Biochemist: The target is an HPt domain-containing protein from an Acidobacteriota bacterium, with this sequence: MIRCGGWRGTRRAHRTTGTDVDPEFDELKREFLAEADEKVREIQAKLDGDRGPQSLERLVYLAHQLKGSGGSYGFQRISTDAEELEKAVELLHSGGPDERVEERIQQHAVNLRAEVDRRMRELATPAR

The starting design is a 92-residue minibinder: PSIVEKVINKLAEEVDSPLHQRLFRYYMRNYFEDELEEEEEEELDEEDFEEMKEDFSEAFEDVAEKMNDPELYDIGMKAFDKAKEEYLASLQ

Computed backbone of the complex, before any changes:
Amino acid sequence: MIRCGGWRGTRRAHRTTGTDVDPEFDELKREFLAEADEKVREIQAKLDGDRGPQSLERLVYLAHQLKGSGGSYGFQRISTDAEELEKAVELLHSGGPDERVEERIQQHAVNLRAEVDRRMRELATPAR
Amino acid sequence: PSIVEKVINKLAEEVDSPLHQRLFRYYMRNYFEDELEEEEEEELDEEDFEEMKEDFSEAFEDVAEKMNDPELYDIGMKAFDKAKEEYLASLQ
């Protein structure tokens, strides 16, 4: 019944580890946050510029990328802030100029900027 | 390199960014840490690959969920089949 062959399987308890302090995962988080910082800087720059269709499409793209990846690195709030930004920019893109939608976009961009900054500060001082 | 490492490398080639590749490898090592550190002493046969396939299938389901990448499962199972074919061919 039970095999004595070369494959032992992966039923060990450690397959779901990775919790308290993991330098490799922390490095992945730092690199993600560096990429997120660059994306948010571009988002902010685009929000200071025109509302042409290419600019709005770029904003949607950047927000979409942050939405899709933030949670994978343990930053669920980045994903939800980016999702709200994406939705608001899509409303502006499809519906045209709208002052209330612009206010939502600015608020979500502020929230996203703040969350990225907060997490970067958290990881910048792990060995205090 | 071990068969586990070969499967992981093949799938990593299909992941669209260097950072995502590193995250994928990180999660896969959590599943296969011991297998990646140990060297295979015996040749693997078809029954071994069927058991391995079940283990990789479970890992790919979990990793696809963690990375929010539903296509990862199918791509992973294809990478597994390819690595198996290469392994069996290398025994010739």

Where do the two meet?

Structural biologist: All structures here are computed, and every binding change is a model's assessment of the interface, with nothing measured. The binder's second helix lies across a helical face of the target, where binder Leu19, His20, Leu23 and Tyr26 meet a patch made of target Phe25, Leu28, Phe32 and Tyr73. At its edges, binder Arg22 and Arg29 form salt bridges with target Glu31 and Glu24. Separately, Trp7 in the target's arginine-rich N-terminal loop rests among side chains from all three binder helices.

Biochemist: Each trial alters the best design so far, which we'll call the parent. What happens with glutamate in place of the binder's Asp34 and threonine in place of its Lys66?

Structural biologist: Predicted binding is reduced, so the parent stays. Asp34, in helix 2, has no stable partner, whereas the longer glutamate forms a salt bridge with target Arg11. Position 66, in helix 3, only grazes target Ser72 with either side chain. Elsewhere, binder His20 loses its hydrogen bond to target Tyr73. That loss may outweigh the new bridge, but neither change can be singled out.

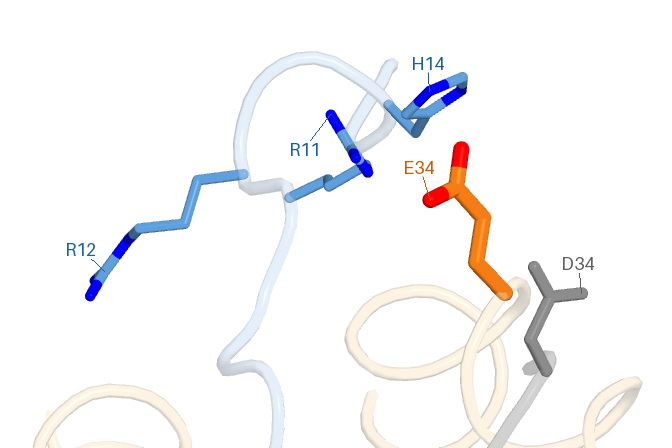
Glutamate in place of binder Asp34 near target Arg11, Arg12 and His14, with the old side chain gray, the new one orange and target residues blue. The close-ups each come from a single predicted structure, whose polar contacts are dashed; only those that persist from model to model count as bonds in the text.

Biochemist: And glutamine in place of Glu33, also in helix 2?

Structural biologist: Predicted binding is essentially unchanged, and the change is dropped. Neither side chain makes lasting contact with the target, so the charge here seems to matter little.

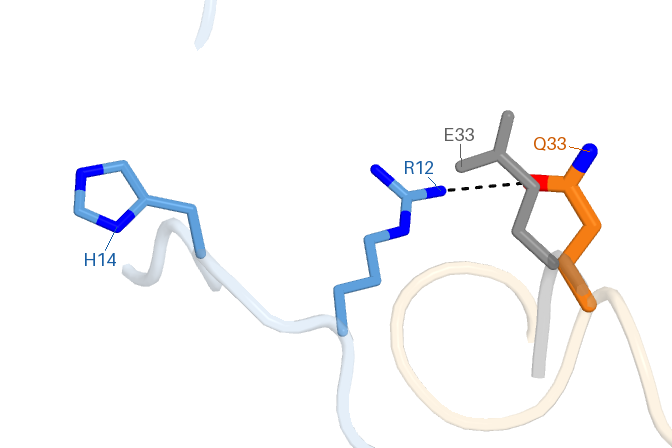
Glutamine in place of binder Glu33, with target Arg12 and His14.

Biochemist: What about aspartate in place of Glu58, in helix 3?

Structural biologist: That leaves predicted binding about the same, and the parent stands. Glutamate forms a salt bridge with target Arg15, while the shorter aspartate finds no regular partner. The bridge appears dispensable, as ion pairs exposed to water often are.

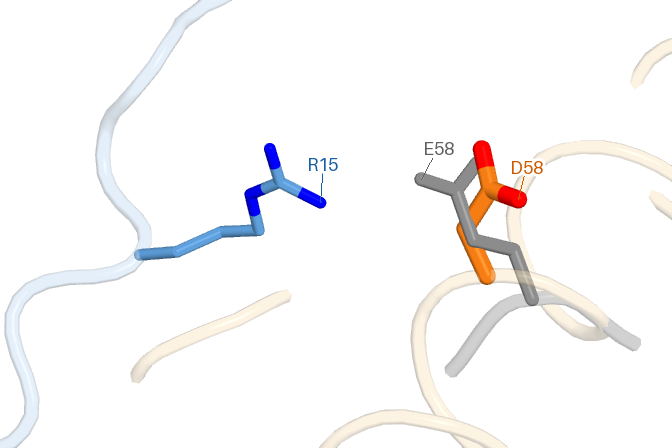
Aspartate in place of binder Glu58, with target Arg15.

Biochemist: How does glycine fare in place of Glu51, in the same helix?

Structural biologist: Predicted binding holds level, so glycine is not adopted. Both residues merely brush target Trp7, and binder Asp55 gains a packing contact with that tryptophan. The glutamate side chain apparently contributes little.

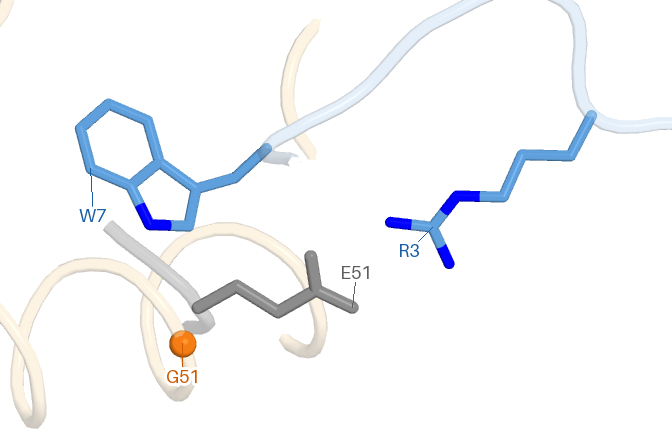
Glycine in place of binder Glu51, with target Arg3 and Trp7.

Biochemist: What does asparagine do in place of His20, in helix 2?

Structural biologist: Predicted binding is improved, and this becomes the parent. Histidine both leans against target Tyr73 and hydrogen-bonds to it. Asparagine gives up the packing but keeps the bond, and the backbone of binder Leu19 now bonds to Tyr73 too. The smaller polar side chain probably lets the helix settle into better hydrogen-bonding geometry.

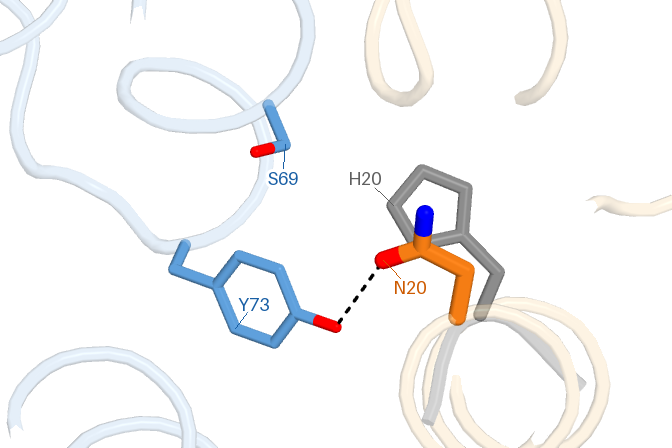
Asparagine in place of binder His20, with target Ser69 and Tyr73.

Biochemist: Suppose serine goes in place of Glu42, and arginine in place of Glu58.

Structural biologist: The pair improves predicted binding, and both are carried forward. Glu42, in the loop between helices 2 and 3, touches target Gly5 and hydrogen-bonds to the backbone of Gly6; serine only skims Gly6. Glu58 by now just brushes target His14, and arginine comes similarly lightly against Thr10. These contacts don't explain the gain, and I can't divide the credit.

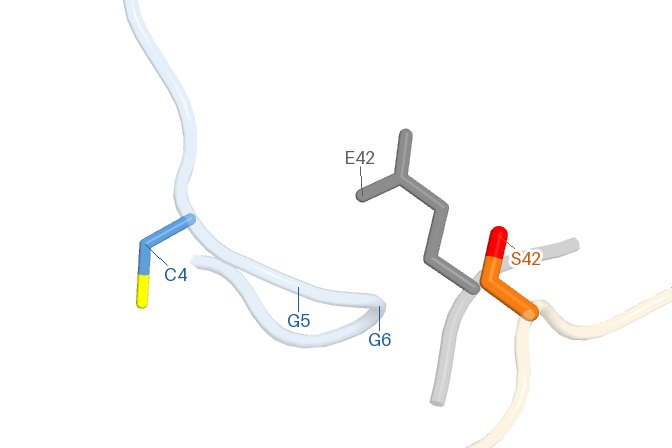
Serine in place of binder Glu42, with target Cys4, Gly5 and Gly6.

Biochemist: What comes of isoleucine in place of Leu23, with methionine in place of Leu44?

Structural biologist: Predicted binding is sharply reduced, and neither is kept. Leu23, in helix 2, nestles against target Phe25, Ser72 and Tyr73; isoleucine retains those and adds Leu28. In the binder's loop, methionine meets target Trp7 where leucine meets Gly6. Binder Asn68 also loses its hydrogen bond to the backbone of target Gly68. Isoleucine branches close to the backbone and may fit this central spot poorly, though the methionine could also be responsible.

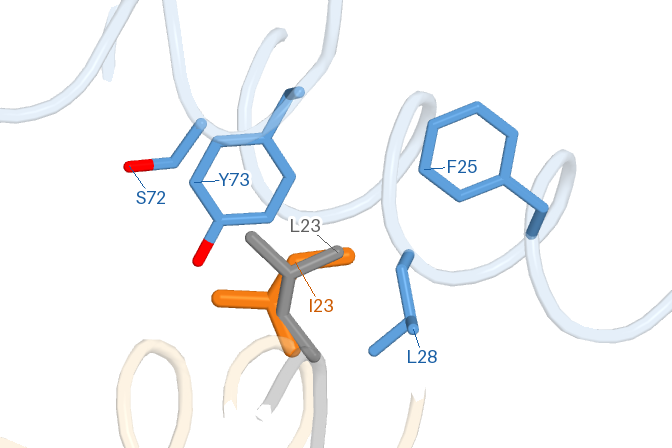
Isoleucine in place of binder Leu23, with target Phe25, Leu28, Ser72 and Tyr73.

Biochemist: And glutamate in place of Asp34, on its own?

Structural biologist: There is no appreciable difference in predicted binding, so aspartate stays. In this parent it is Asp34 that pairs with target Arg11, while glutamate only grazes Arg12 and His14. Again, a salt bridge to the target's loop seems expendable. This casts suspicion on Thr66 in the first trial, although the parent has changed since.

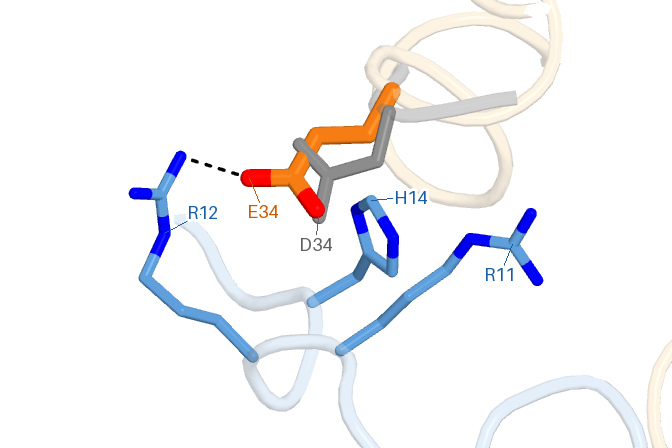
Glutamate in place of binder Asp34, with target Arg11, Arg12 and His14.

Biochemist: How about tyrosine in place of Asp48, in helix 3?

Structural biologist: Tyrosine reduces predicted binding and is set aside. Aspartate lies against target Trp7, and the ring touches both Trp7 and Gly6. Binder Glu51 gains contact with Trp7, while binder Leu44 loses Gly6. The bulky ring may crowd the target's loop, or the lost negative charge may matter.

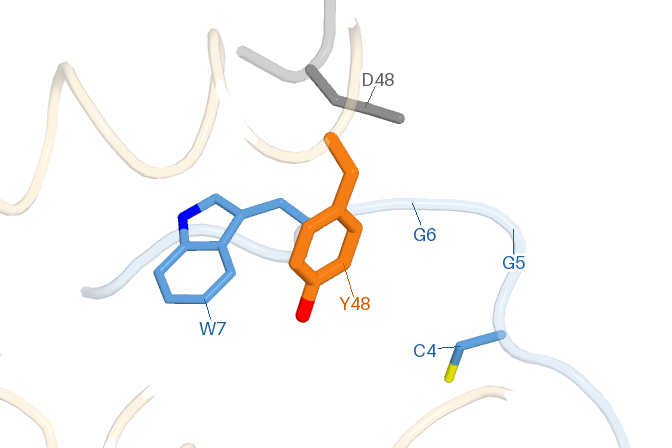
Tyrosine in place of binder Asp48, with target Cys4, Gly5, Gly6 and Trp7.

Biochemist: What follows from isoleucine in place of Met67, further along that helix?

Structural biologist: A large reduction in predicted binding, so methionine remains. It has only glancing contact with target Gly68 and Ser72. Isoleucine makes a backbone hydrogen bond to Ser72, but binder Tyr27 and Lys66 both lose theirs to that residue. Methionine's flexible, unbranched chain may help position its neighbours.

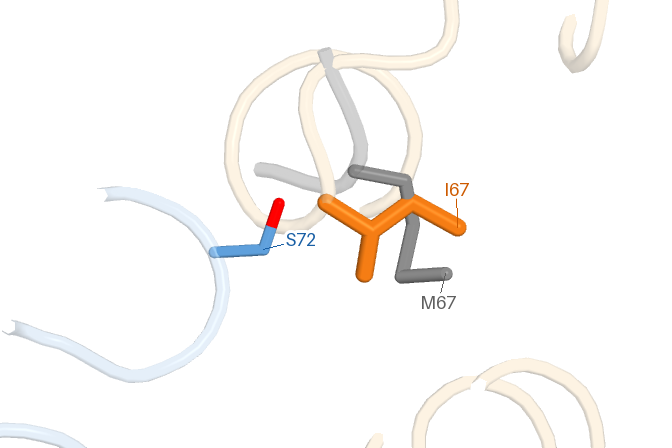
Isoleucine in place of binder Met67, with target Ser72.

Biochemist: And leucine in place of Asp55, also in helix 3?

Structural biologist: Predicted binding is about unchanged, and the parent is retained. Aspartate touches and hydrogen-bonds to both target Trp7 and Thr10, the latter through its backbone. Leucine can only pack, against Trp7 and Arg8. The binder shifts, its Glu51 meets Trp7, and its Leu44 and Asn68 lose their contacts with target Gly6 and Gly68. The target's loop seems able to accommodate quite different chemistry.

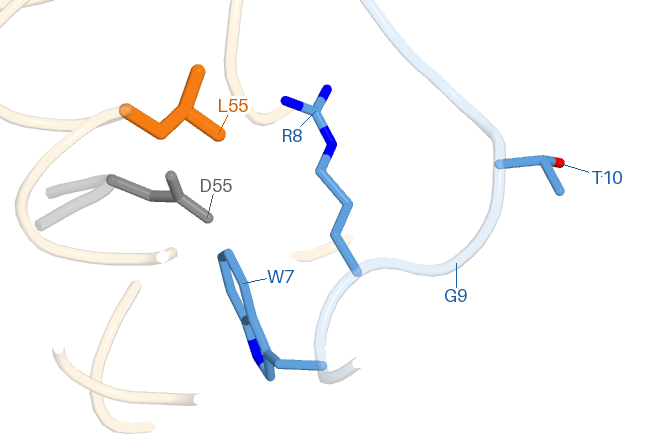
Leucine in place of binder Asp55, with target Trp7, Arg8, Gly9 and Thr10.

Biochemist: What about phenylalanine in place of Leu44, together with glycine in place of Glu51?

Structural biologist: Together they reduce predicted binding, and both are discarded. Phenylalanine keeps leucine's contact with target Gly6 and adds Trp7. Glycine makes a backbone hydrogen bond to Trp7, which glutamate only brushes, and binder Glu35 reaches target Thr10. These added contacts don't account for a loss. Glycine alone is neutral in an earlier parent, which points tentatively to the ring.

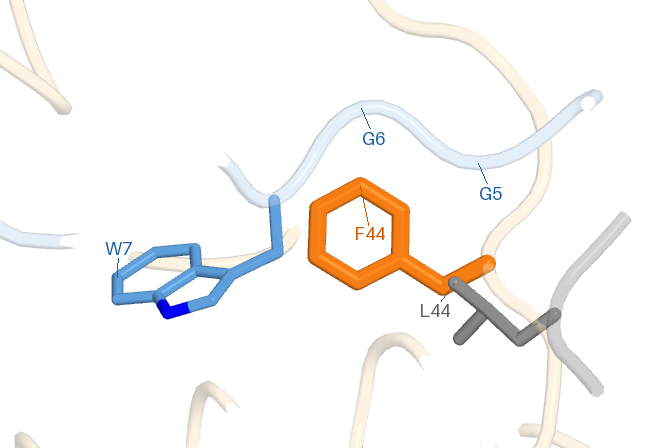
Phenylalanine in place of binder Leu44, with target Gly5, Gly6 and Trp7.

Biochemist: How does threonine do in place of Asp48?

Structural biologist: Predicted binding stays much the same, so the parent does too. Threonine rests against target Trp7 as aspartate does, and binder Leu44 again loses Gly6. Since both that contact and the charge can go without cost, tyrosine's problem is more likely its size.

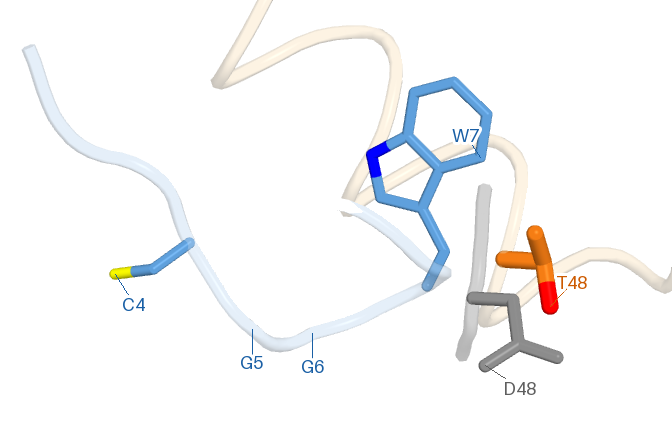
Threonine in place of binder Asp48, with target Cys4, Gly5, Gly6 and Trp7.

Biochemist: And threonine in place of Asp55?

Structural biologist: It has no clear effect on predicted binding and is not kept. Aspartate's hydrogen bonds to target Trp7 and Thr10 vanish, leaving faint contact with Trp7 and Arg8. As with leucine, binder Glu51 gains Trp7 while binder Leu44 and Asn68 lose their partners. Both variants suggest that those bonds are optional.

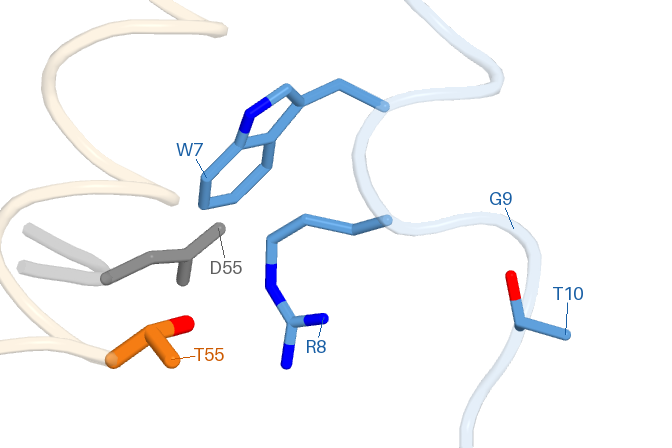
Threonine in place of binder Asp55, with target Trp7, Arg8, Gly9 and Thr10.

Biochemist: What happens with glutamine in place of Met67?

Structural biologist: Predicted binding is greatly reduced, and the parent stands. Glutamine skims target Gly68 and Ser72 just as methionine does, but the binder moves. Its Leu44, Asp55 and Asn68 lose contacts with target Gly6, Thr10 and Gly68. Similar losses are tolerated in other trials, so they explain little. With branched isoleucine and polar glutamine both costly, I infer that this position needs methionine's shape and nonpolar character, perhaps to support the binder's own fold.

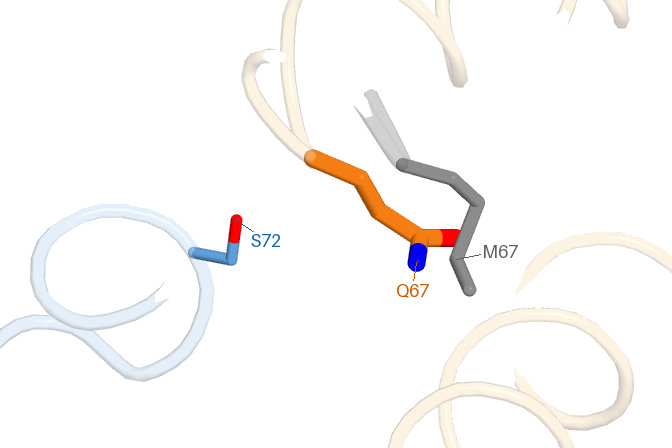
Glutamine in place of binder Met67, with target Ser72.

Biochemist: What about phenylalanine in place of Leu19, plus leucine in place of Asn20?

Structural biologist: Predicted binding is reduced by a wide margin, so neither is adopted. Leu19 fits against target Glu31, Phe32, Glu35 and Tyr73. Phenylalanine keeps the backbone bond to Tyr73, but leaves Glu31 and reaches Lys39 and Ser69. Leu20 cannot make asparagine's hydrogen bond to Tyr73 and only brushes target Gly68, Ser69 and Ser72.

The binder repositions, and its Ser17, Arg22 and Tyr27 gain contacts with target Ser69, Glu35 and Thr17. However, binder Tyr27 and Lys66 lose their bonds to target Ser72, and binder Arg29 loses its bridge to target Glu24. Added bulk, the lost polar group, or both could be unseating the helix.

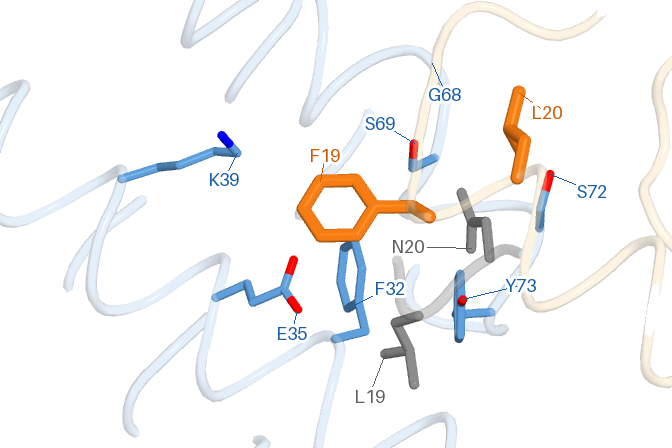
Phenylalanine and leucine in place of binder Leu19 and Asn20, with the old binder laid onto the new pose, near target Phe32, Ser69 and Tyr73.

Biochemist: And phenylalanine in place of Tyr27, in helix 2?

Structural biologist: Predicted binding is improved, making this the new parent. Tyrosine hydrogen-bonds to the backbone of target Ser72, whereas phenylalanine, lacking the hydroxyl, lightly touches Phe25 and Ser72. The binder shifts, and its Leu44, Asp55 and Asn68 lose contacts with target Gly6, Thr10 and Gly68. The contacts offer no clear explanation, though the hydroxyl may hold the helix in a less favorable position.

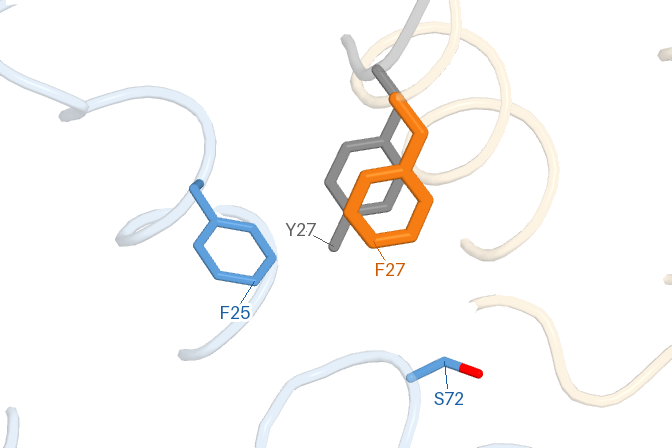
Phenylalanine in place of binder Tyr27, with target Phe25 and Ser72.

Biochemist: Which design is best overall?

Structural biologist: That one, carrying Asn20, Phe27, Ser42 and Arg58. Its interface is modelled with confidence, and its predicted binding is greatly improved over the start. The sequence is: PSIVEKVINKLAEEVDSPLNQRLFRYFMRNYFEDELEEEEESELDEEDFEEMKEDFSRAFEDVAEKMNDPELYDIGMKAFDKAKEEYLASLQ

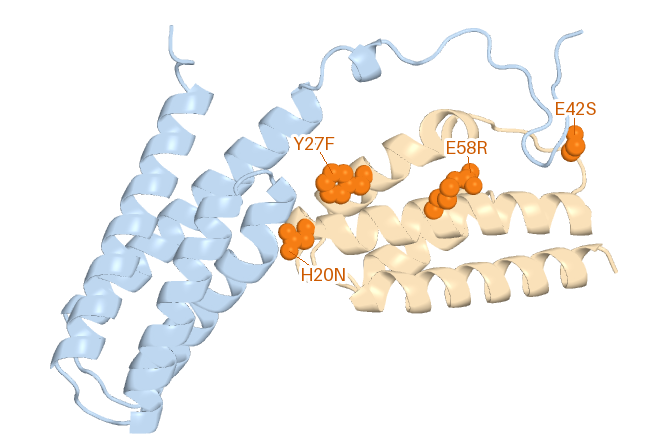
The whole final complex, with the target pale blue, the binder pale orange and side chains that differ from the start as orange spheres.

Biochemist: So what does this target want from a binder?

Structural biologist: The predictions favor a helix laid across target Phe25, Leu28, Phe32 and Tyr73. On the binder, that means leucines at 19 and 23, though both are only varied alongside other changes, and a small polar residue at 20, where asparagine bonds to target Ser69 and Tyr73. Phenylalanine is preferred to tyrosine at 27, and methionine to isoleucine or glutamine at 67. Binder Tyr26 supplies further packing, and Arg22 and Arg29 pair with target Glu31 and Glu24, but those positions are untested.

Target Trp7 is cradled by binder Val4, Phe32, Glu35, Leu44, Asp48, Met52 and Asp55. Here the predictions tolerate a small residue at 48 and varied chemistry at 55, and they favor Ser42 and Arg58 as a pair. They argue against a large ring at 48 and possibly 44, against making 19 and 20 bulkier together, and against relying on salt bridges to the target's loop or on extra contacts for their own sake.